The target is a thioesterase domain-containing protein from Alcaligenaceae.

Target sequence: MVALPTRFNERQSLMNSSHLVPDGFAPIFMVEPFTTMIGPIYSKPDGANLFRLGFRVSQEHLNIERVVHGGMLSTVADQAIGVNVAHANNQTNDVLTMHLSVDFISPAVLGDWVEASVSLSKVSGRVRFGNCELRVGDRLVLKASAIFAARVHKDR

Starting binder: SEEEEVKEFVKENREDIKKVLKSKEVKPNVSRRYSEEESMELMARLIVRYPPQGEQFEKLLKEL

Co-folded model of the target and the binder:
């Protein structure tokens, strides 16, 4: 096992603060190209087989009005519901978004910690349904509902 | 460059990366549409770009 680079440790120390990432959240490995672009996403268990996601708003997330881009919020909503659909029943599934409906309620800004909480309506069969809300503290930022096409594969 | 760091990380940590990709914490987030090599490079890129990902990688290895 190779030790992490010294630069990693220095960067972590310089950015670390008591409110940077709330207790219980850890980086989630979303092993896909898009996630490597938008920054670290964090997760925390949120009941049996559910995961709450979160991210810290950085400069890269802002639109021309200096609030979090609606596309970024929509991406987090899609990922939050999708991760939970994919993990449902302790199964590995390929899932694709068929529908995402988003209501933008209030903005998020630089430095905000945005959390996505998920509820699942139907997690069996080829068509799966879920909802989420994105919040900064108690303030509702976004509501979403989504439909996923699930592909159940036999492992080979 | 970032690409050089990614390649070096995969080269030096190949077996550890494979272990983490197969772990219960990570396997559900790994797509069958990407080859094992592609998945290793994607994980390495997350670790290289984002320091907290490196810390979590080490934590998972200790638990495996």

All structures and changes in binding described here were predicted by computer, and none was measured in the lab.

## Trial 1: Tyr34Thr

Replacing the binder's Tyr34 with threonine was predicted to strengthen binding. This loop tyrosine had rested against target Pro33, whereas threonine made no lasting contact. Nearby, binder Lys27 gained a backbone hydrogen bond with target Phe29, while binder Asn29 lost its hold on that residue. The benefit may therefore have come from the loop resettling. This design became the current lead.

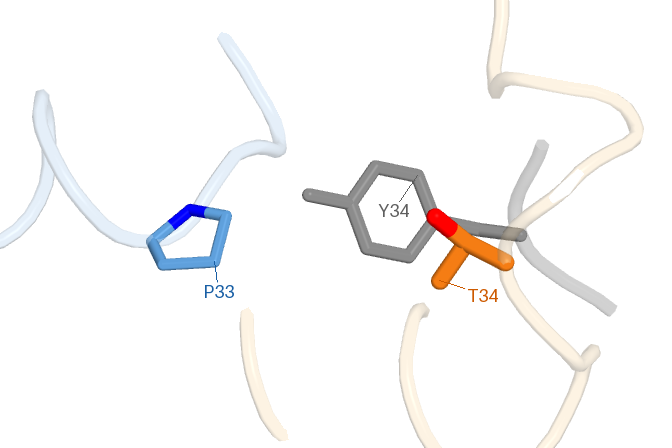
Tyr34Thr beside target Pro33, with the old side chain in gray, the new one in orange and target residues in blue. Throughout, dashed lines are the polar contacts of just the one model drawn; the description keeps to bonds found in a majority of the models.

## Trial 2: Leu42Glu

With Leu42Glu, computed binding went down sharply. Leu42, in the binder's second helix, had packed against target Val31, Glu32 and Pro33, and the variant could not be placed reliably. A carboxylate may have been hard to accommodate near target Glu32 in this version of the binder.

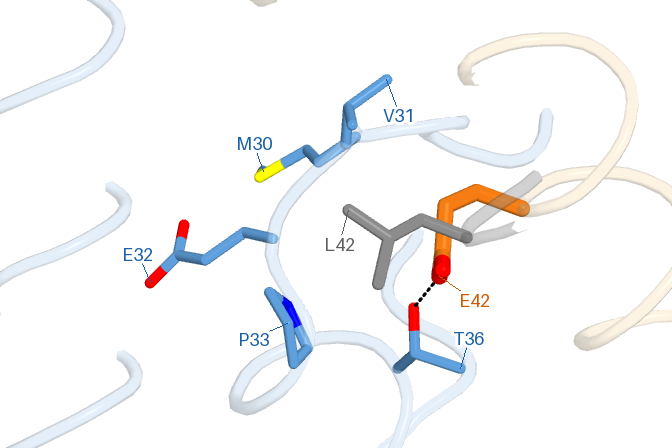
Leu42Glu with target Val31, Glu32, Pro33 and Thr36.

## Trial 3: Asn29Tyr and Gln56Trp

Together, Asn29Tyr and Gln56Trp ranked far worse. The binder's loop residue Asn29 had hydrogen-bonded to target Thr92, and Gln56, in the third helix, had lain against target Pro27 and Phe29. No dependable binding mode emerged, and the two replacements could not be judged separately.

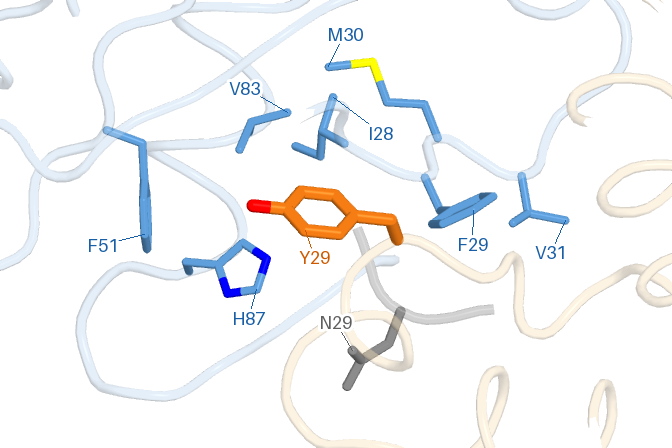
Asn29Tyr laid onto the earlier design's pose, near target Ile28, Met30, Val83 and His87.

## Trial 4: Gln56Trp

Gln56Trp alone made the modelled interaction much weaker. The binder's position again became uncertain, so this replacement was sufficient to cause a loss like the previous one. The bulky indole may have suited the surface of target Pro27 and Phe29 less well than a slender glutamine.

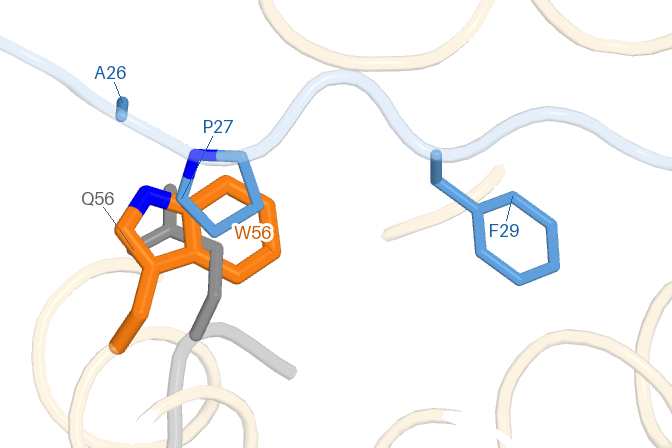
Gln56Trp with target Ala26, Pro27 and Phe29.

## Trial 5: Leu46Met

Leu46Met was expected to hurt binding severely. Leucine had reached from the second helix to target Phe29 and Thr36. Methionine is similarly hydrophobic, though unbranched and more flexible, yet the variant had no convincing placement. The contacts did not explain so large a loss.

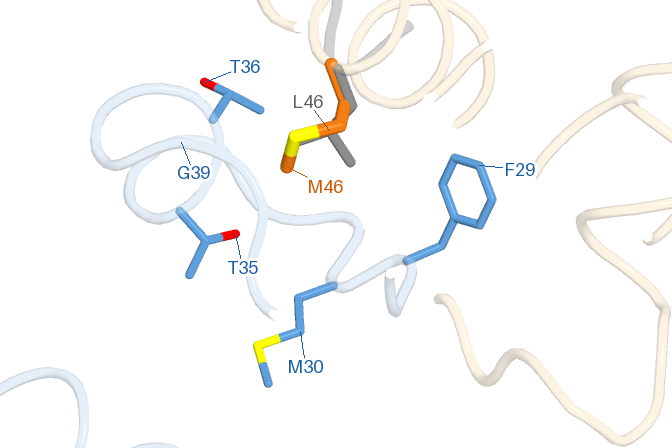
Leu46Met laid onto the earlier design's pose, near target Phe29, Met30 and Thr36.

## Trial 6: Glu25Asp

Computed binding fell steeply with Glu25Asp. This binder loop residue had only grazed target Phe29, and aspartate kept its charge, but the predicted complex became unreliable. Such sensitivity to a mild change suggested that the current lead was only marginally settled on the target.

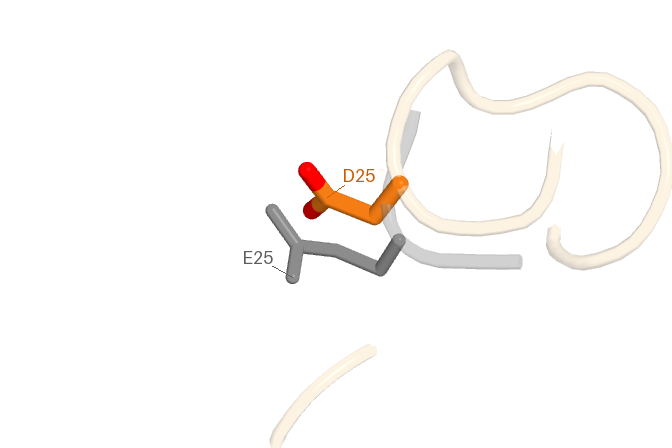
Glu25Asp laid onto the earlier design's pose, with no target residue close enough to be drawn.

## Trial 7: Leu46Trp

Leu46Trp ranked far below the current lead. A large, rigid ring replaced the leucine that had touched target Phe29 and Thr36, and no trustworthy arrangement was found. Crowding was possible, although size alone would not explain the similar result with methionine.

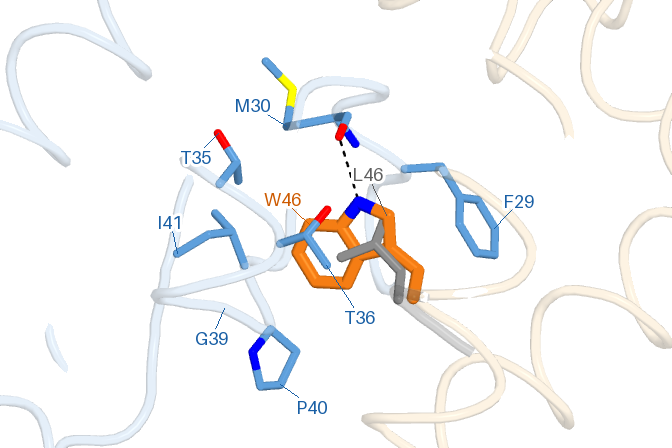
Leu46Trp with target Phe29, Met30, Thr35, Thr36 and Pro40.

## Trial 8: Leu42Glu and Gln56Trp

Combining Leu42Glu with Gln56Trp was predicted to weaken binding greatly. The pair altered the binder's packing on target Val31 to Pro33 and on target Pro27 and Phe29. As with each replacement alone, the binder's placement was unresolved, so neither compensated for the other.

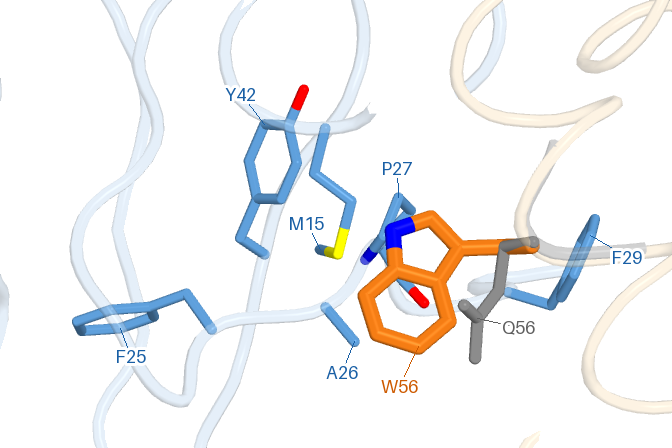
Gln56Trp laid onto the earlier design's pose, near target Pro27 and Phe29.

## Trial 9: Arg49Lys and Pro52Glu

With Arg49Lys and Pro52Glu, the modelled interaction got much weaker. Binder Arg49 had hydrogen-bonded to target Thr36, including its backbone, and binder Pro52 had sat against target Pro40 and Tyr42. No clear binding mode remained. Lysine offers fewer hydrogen-bonding options than arginine, and glutamate lacks proline's rigid nonpolar ring, so either could have been responsible.

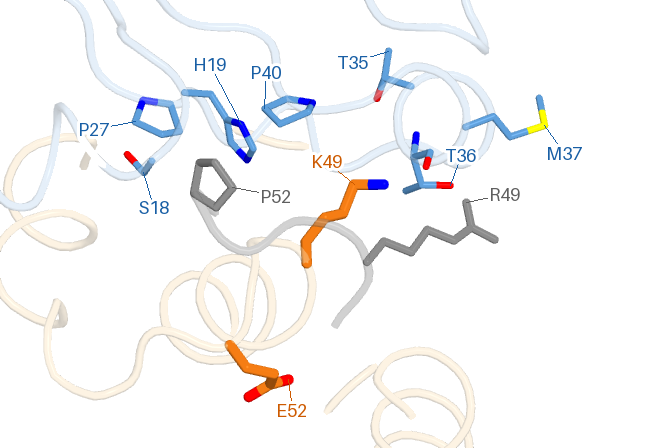
Arg49Lys and Pro52Glu laid onto the earlier design's pose, near target Thr36 and Pro40.

## Trial 10: Lys27Arg and Asn29Tyr

Computed binding went up with Lys27Arg and Asn29Tyr. Binder Lys27 had lain against target Ile28, Phe51, Val83 and His87, but arginine made no persistent contact. The new Tyr29 gave up asparagine's hydrogen bond to target Thr92, settled against target Ile28, Met30 and Val83, and formed a backbone hydrogen bond with target Val31. Binder Val30 and Phe57 also gained packing.

An aromatic ring plausibly suited this nonpolar patch better than lysine had, though neither replacement was tested alone. Both were carried forward.

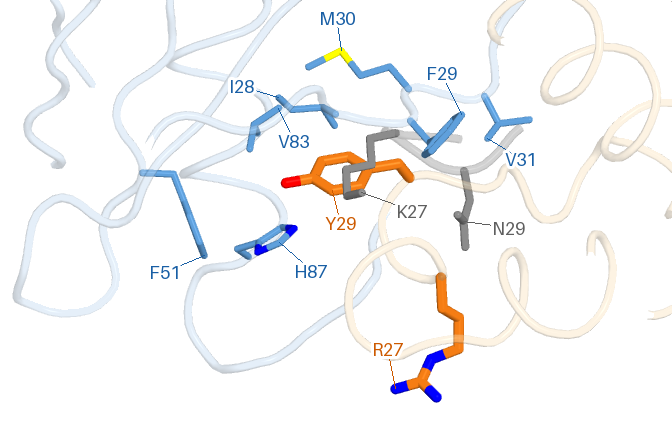
Lys27Arg and Asn29Tyr with target Ile28, Met30, Val31, Val83 and His87.

## Trial 11: Gln53Tyr

Gln53Tyr made the modelled interaction stronger. In the third helix, glutamine had touched target Phe29 and hydrogen-bonded to the backbone of target Ile28. Tyrosine preserved both contacts, extended the packing to target Pro27, Ile28 and Pro40, and added a hydrogen bond to the backbone of target Ile41. A broad ring with a polar tip seemed well matched to nonpolar side chains bordered by accessible backbone. The variant became the current lead.

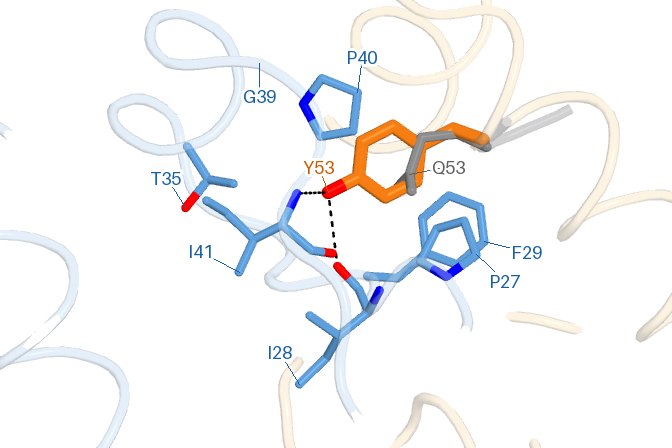
Gln53Tyr with target Pro27, Ile28, Phe29, Pro40 and Ile41.

## Trial 12: Arg32Met and Tyr53His

Arg32Met with Tyr53His ranked far worse. The binder's loop arginine had leaned on target His153, whereas methionine merely brushed target Asp94. Histidine at binder position 53 still met target Pro27, Phe29 and Pro40, but lost the packing on Ile28 and the hydrogen bonds to the Ile28 and Ile41 backbone. Its shorter reach may have mattered, alongside the loss of arginine.

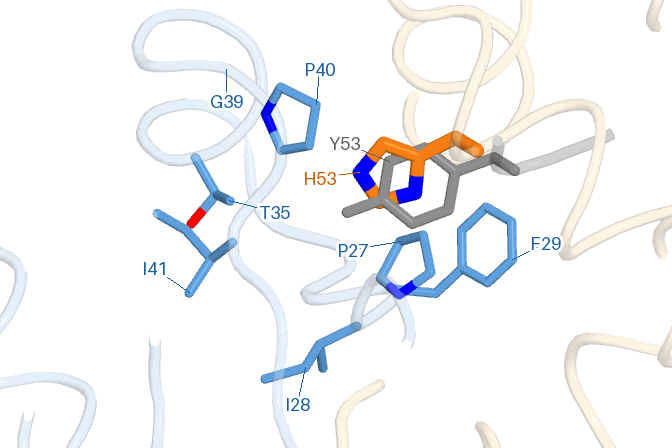
Tyr53His with target Pro27, Ile28, Phe29, Pro40 and Ile41.

## Trial 13: Ile47Glu and Tyr53Phe

Ile47Glu and Tyr53Phe were expected to hurt binding badly. Glutamate lost the contact that Ile47 had made from the second helix to target Phe29. Phenylalanine retained tyrosine's packing but, lacking the hydroxyl, made no hydrogen bonds to the backbone of target Ile28 or Ile41. The binder also shifted on the target. Either the lost nonpolar contact or the lost polar anchoring could have contributed.

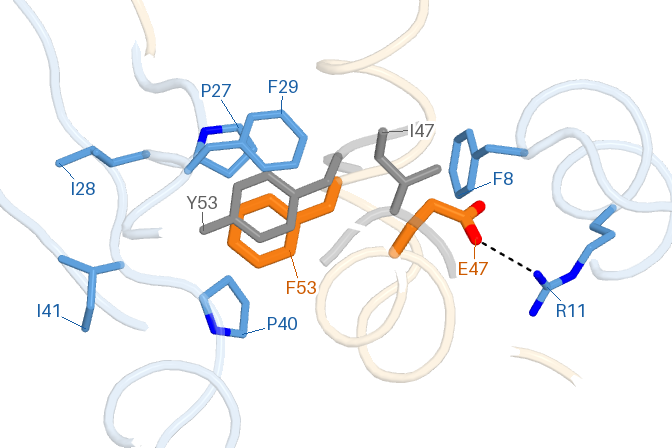
Ile47Glu and Tyr53Phe with target Phe8, Ile28, Phe29, Pro40 and Ile41.

## Trial 14: Leu42Met and Arg45Trp

Computed binding went down with Leu42Met and Arg45Trp, both in the second helix. Methionine touched target Val31, Glu32 and Pro33 as leucine had, and tryptophan rested on target Thr36 as arginine had. The new side chains found no additional partners, and the contacts left the decline unexplained.

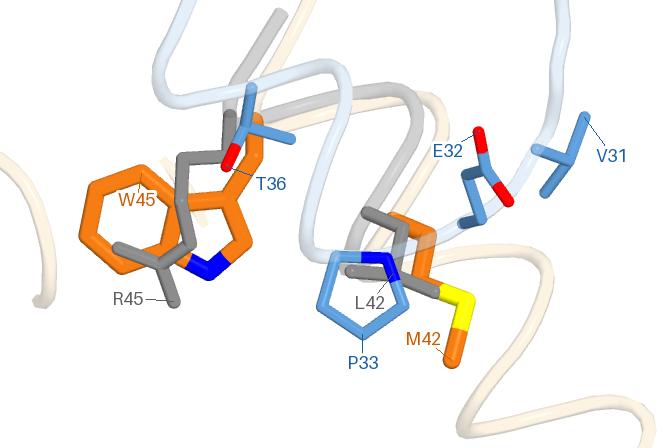
Leu42Met and Arg45Trp with target Val31, Glu32, Pro33 and Thr36.

## Trial 15: Pro28Glu and Ser39Asn

The pair Pro28Glu and Ser39Asn was predicted to weaken binding. Binder Pro28 had packed against target His87, while glutamate hydrogen-bonded to target His87 and Thr92. Binder position 39, in the second helix, only skimmed target Val31 before and after. The new hydrogen bonds may not have repaid the loss of proline's loop rigidity, though Ser39Asn could also have played a part.

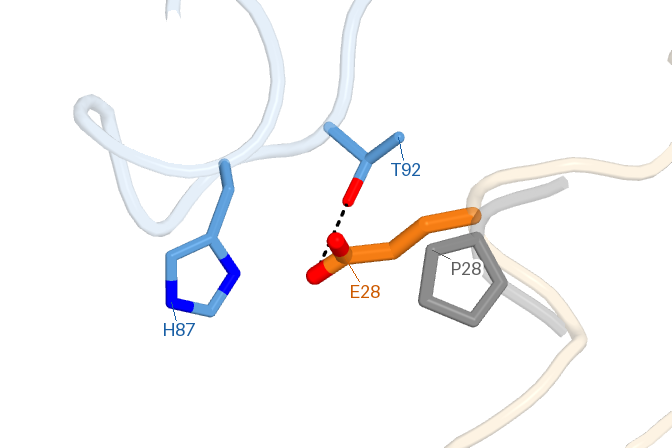
Pro28Glu with target His87 and Thr92.

## Trial 16: Gln56Trp

Tried on the current lead, Gln56Trp ranked far worse. Tryptophan met target Pro27 and Phe29, just as glutamine had. Elsewhere, binder Ile47 lost target Phe29, and binder Tyr29 exchanged its contact with target Val83 for one with Phe29. The larger ring appeared to disturb the surrounding packing without reaching anything new.

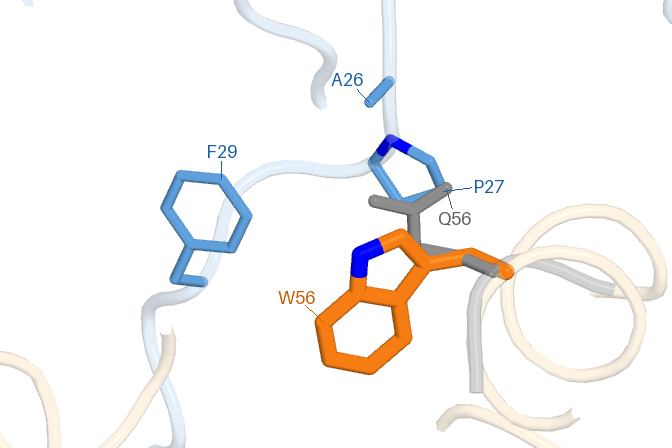
Gln56Trp with target Ala26, Pro27 and Phe29.

## Trial 17: Leu42Glu and Leu46Met

With Leu42Glu and Leu46Met together, the modelled interaction got stronger. Glu42 kept leucine's packing on target Val31, Glu32 and Pro33 and added a hydrogen bond to target Thr36. Met46 stayed on target Phe29 and Thr36 while trading Thr35 for Met30. Binder Met43 also gained contact with target Val31.

Each replacement had ranked far worse alone in an earlier design. They may have needed each other, or the intervening changes may have steadied the interface enough to accept them. Both were kept.

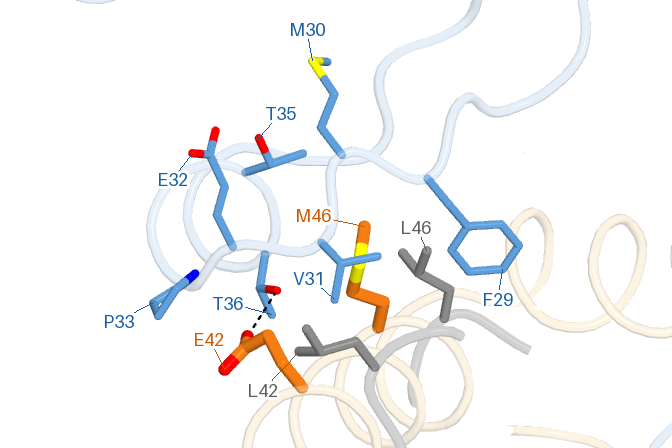
Leu42Glu and Leu46Met with target Phe29, Met30, Val31, Pro33 and Thr36.

## Trial 18: Tyr29Phe and Ile47Leu

Tyr29Phe with Ile47Leu was expected to hurt binding. The binder's new phenylalanine preserved the ring packing and the backbone bond with target Val31, but lost a hydrogen bond that tyrosine by then made to target His87. Leucine at binder position 47 held target Phe29 but no longer reached target Phe8. Either the hydroxyl or isoleucine's branching could have accounted for the difference.

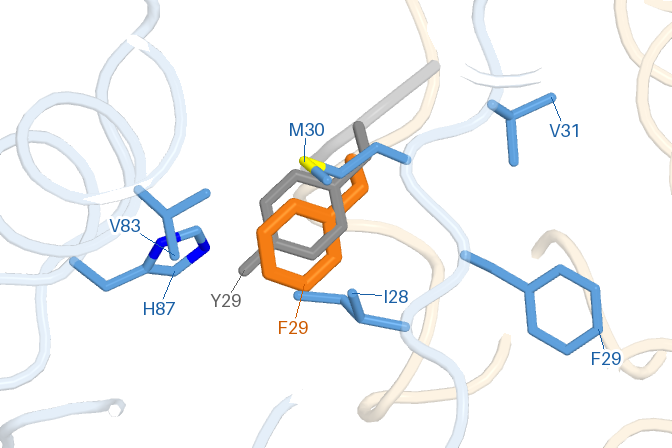
Tyr29Phe with target Ile28, Met30, Val31, Val83 and His87.

## Trial 19: Phe9Met and Met43Leu

Computed binding dropped sharply with Phe9Met and Met43Leu. Binder position 9, in the first helix, had no stable target contact either way, and Leu43 touched target Phe29 and Val31 as methionine had. Binder Arg32 lost contact with target Arg156, and binder Tyr53 lost its packing on target Ile28. Altered packing within the binder was a possible cause, since the direct contacts explained little.

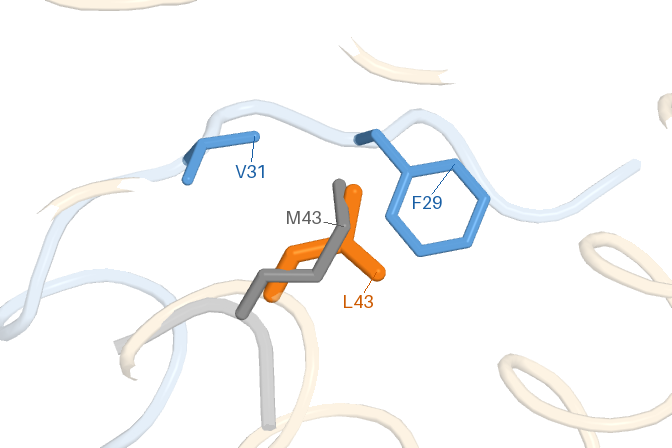
Met43Leu with target Phe29 and Val31.

## The final design

The best design came from trial 17 and carried Lys27Arg, Asn29Tyr, Tyr34Thr, Leu42Glu, Leu46Met and Gln53Tyr. It ranked far better than the starting binder, and its interface was predicted with confidence.

Final binder: SEEEEVKEFVKENREDIKKVLKSKEVRPYVSRRTSEEESMEEMARMIVRYPPYGEQFEKLLKEL

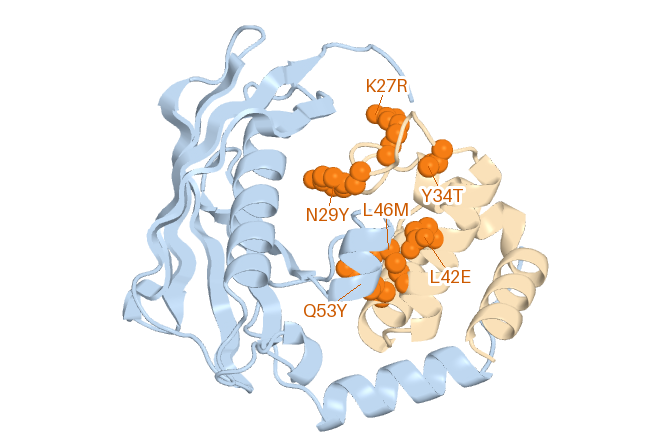
The whole final complex, with the target in pale blue, the binder in pale orange and side chains that differ from the start as orange spheres.

## What the predictions favor

The predictions favor a binder that covers the target loop from Pro27 to Glu32 and continues across Pro33, Thr36 and Pro40. Target Phe29 was the center, surrounded by binder Val26, Met43, Met46, Ile47, Tyr53, Gln56, Phe57 and Leu60. This region appears to want closely fitting, mostly nonpolar side chains.

Tyrosine is favored at binder positions 29 and 53, where a ring can pack while the residue also hydrogen-bonds. Tyr29 bonded to target His87 and the Val31 backbone, and Tyr53 to the target's Ile28 and Ile41 backbone. Target Thr36 suits polar partners, supplied by binder Glu42, Arg49 and Tyr50, although Glu42 and Met46 were favored only as a pair in a later design. At the edges, binder Arg32 and Glu5 formed salt bridges with target Asp94 and Arg7, respectively.

The clearest thing to avoid is tryptophan at binder position 56, and it also ranked poorly at 46. On the less certain evidence of paired replacements, the predictions also argue against removing either tyrosine hydroxyl, putting a charge at binder position 47, or giving up the binder's Pro28 and Pro52.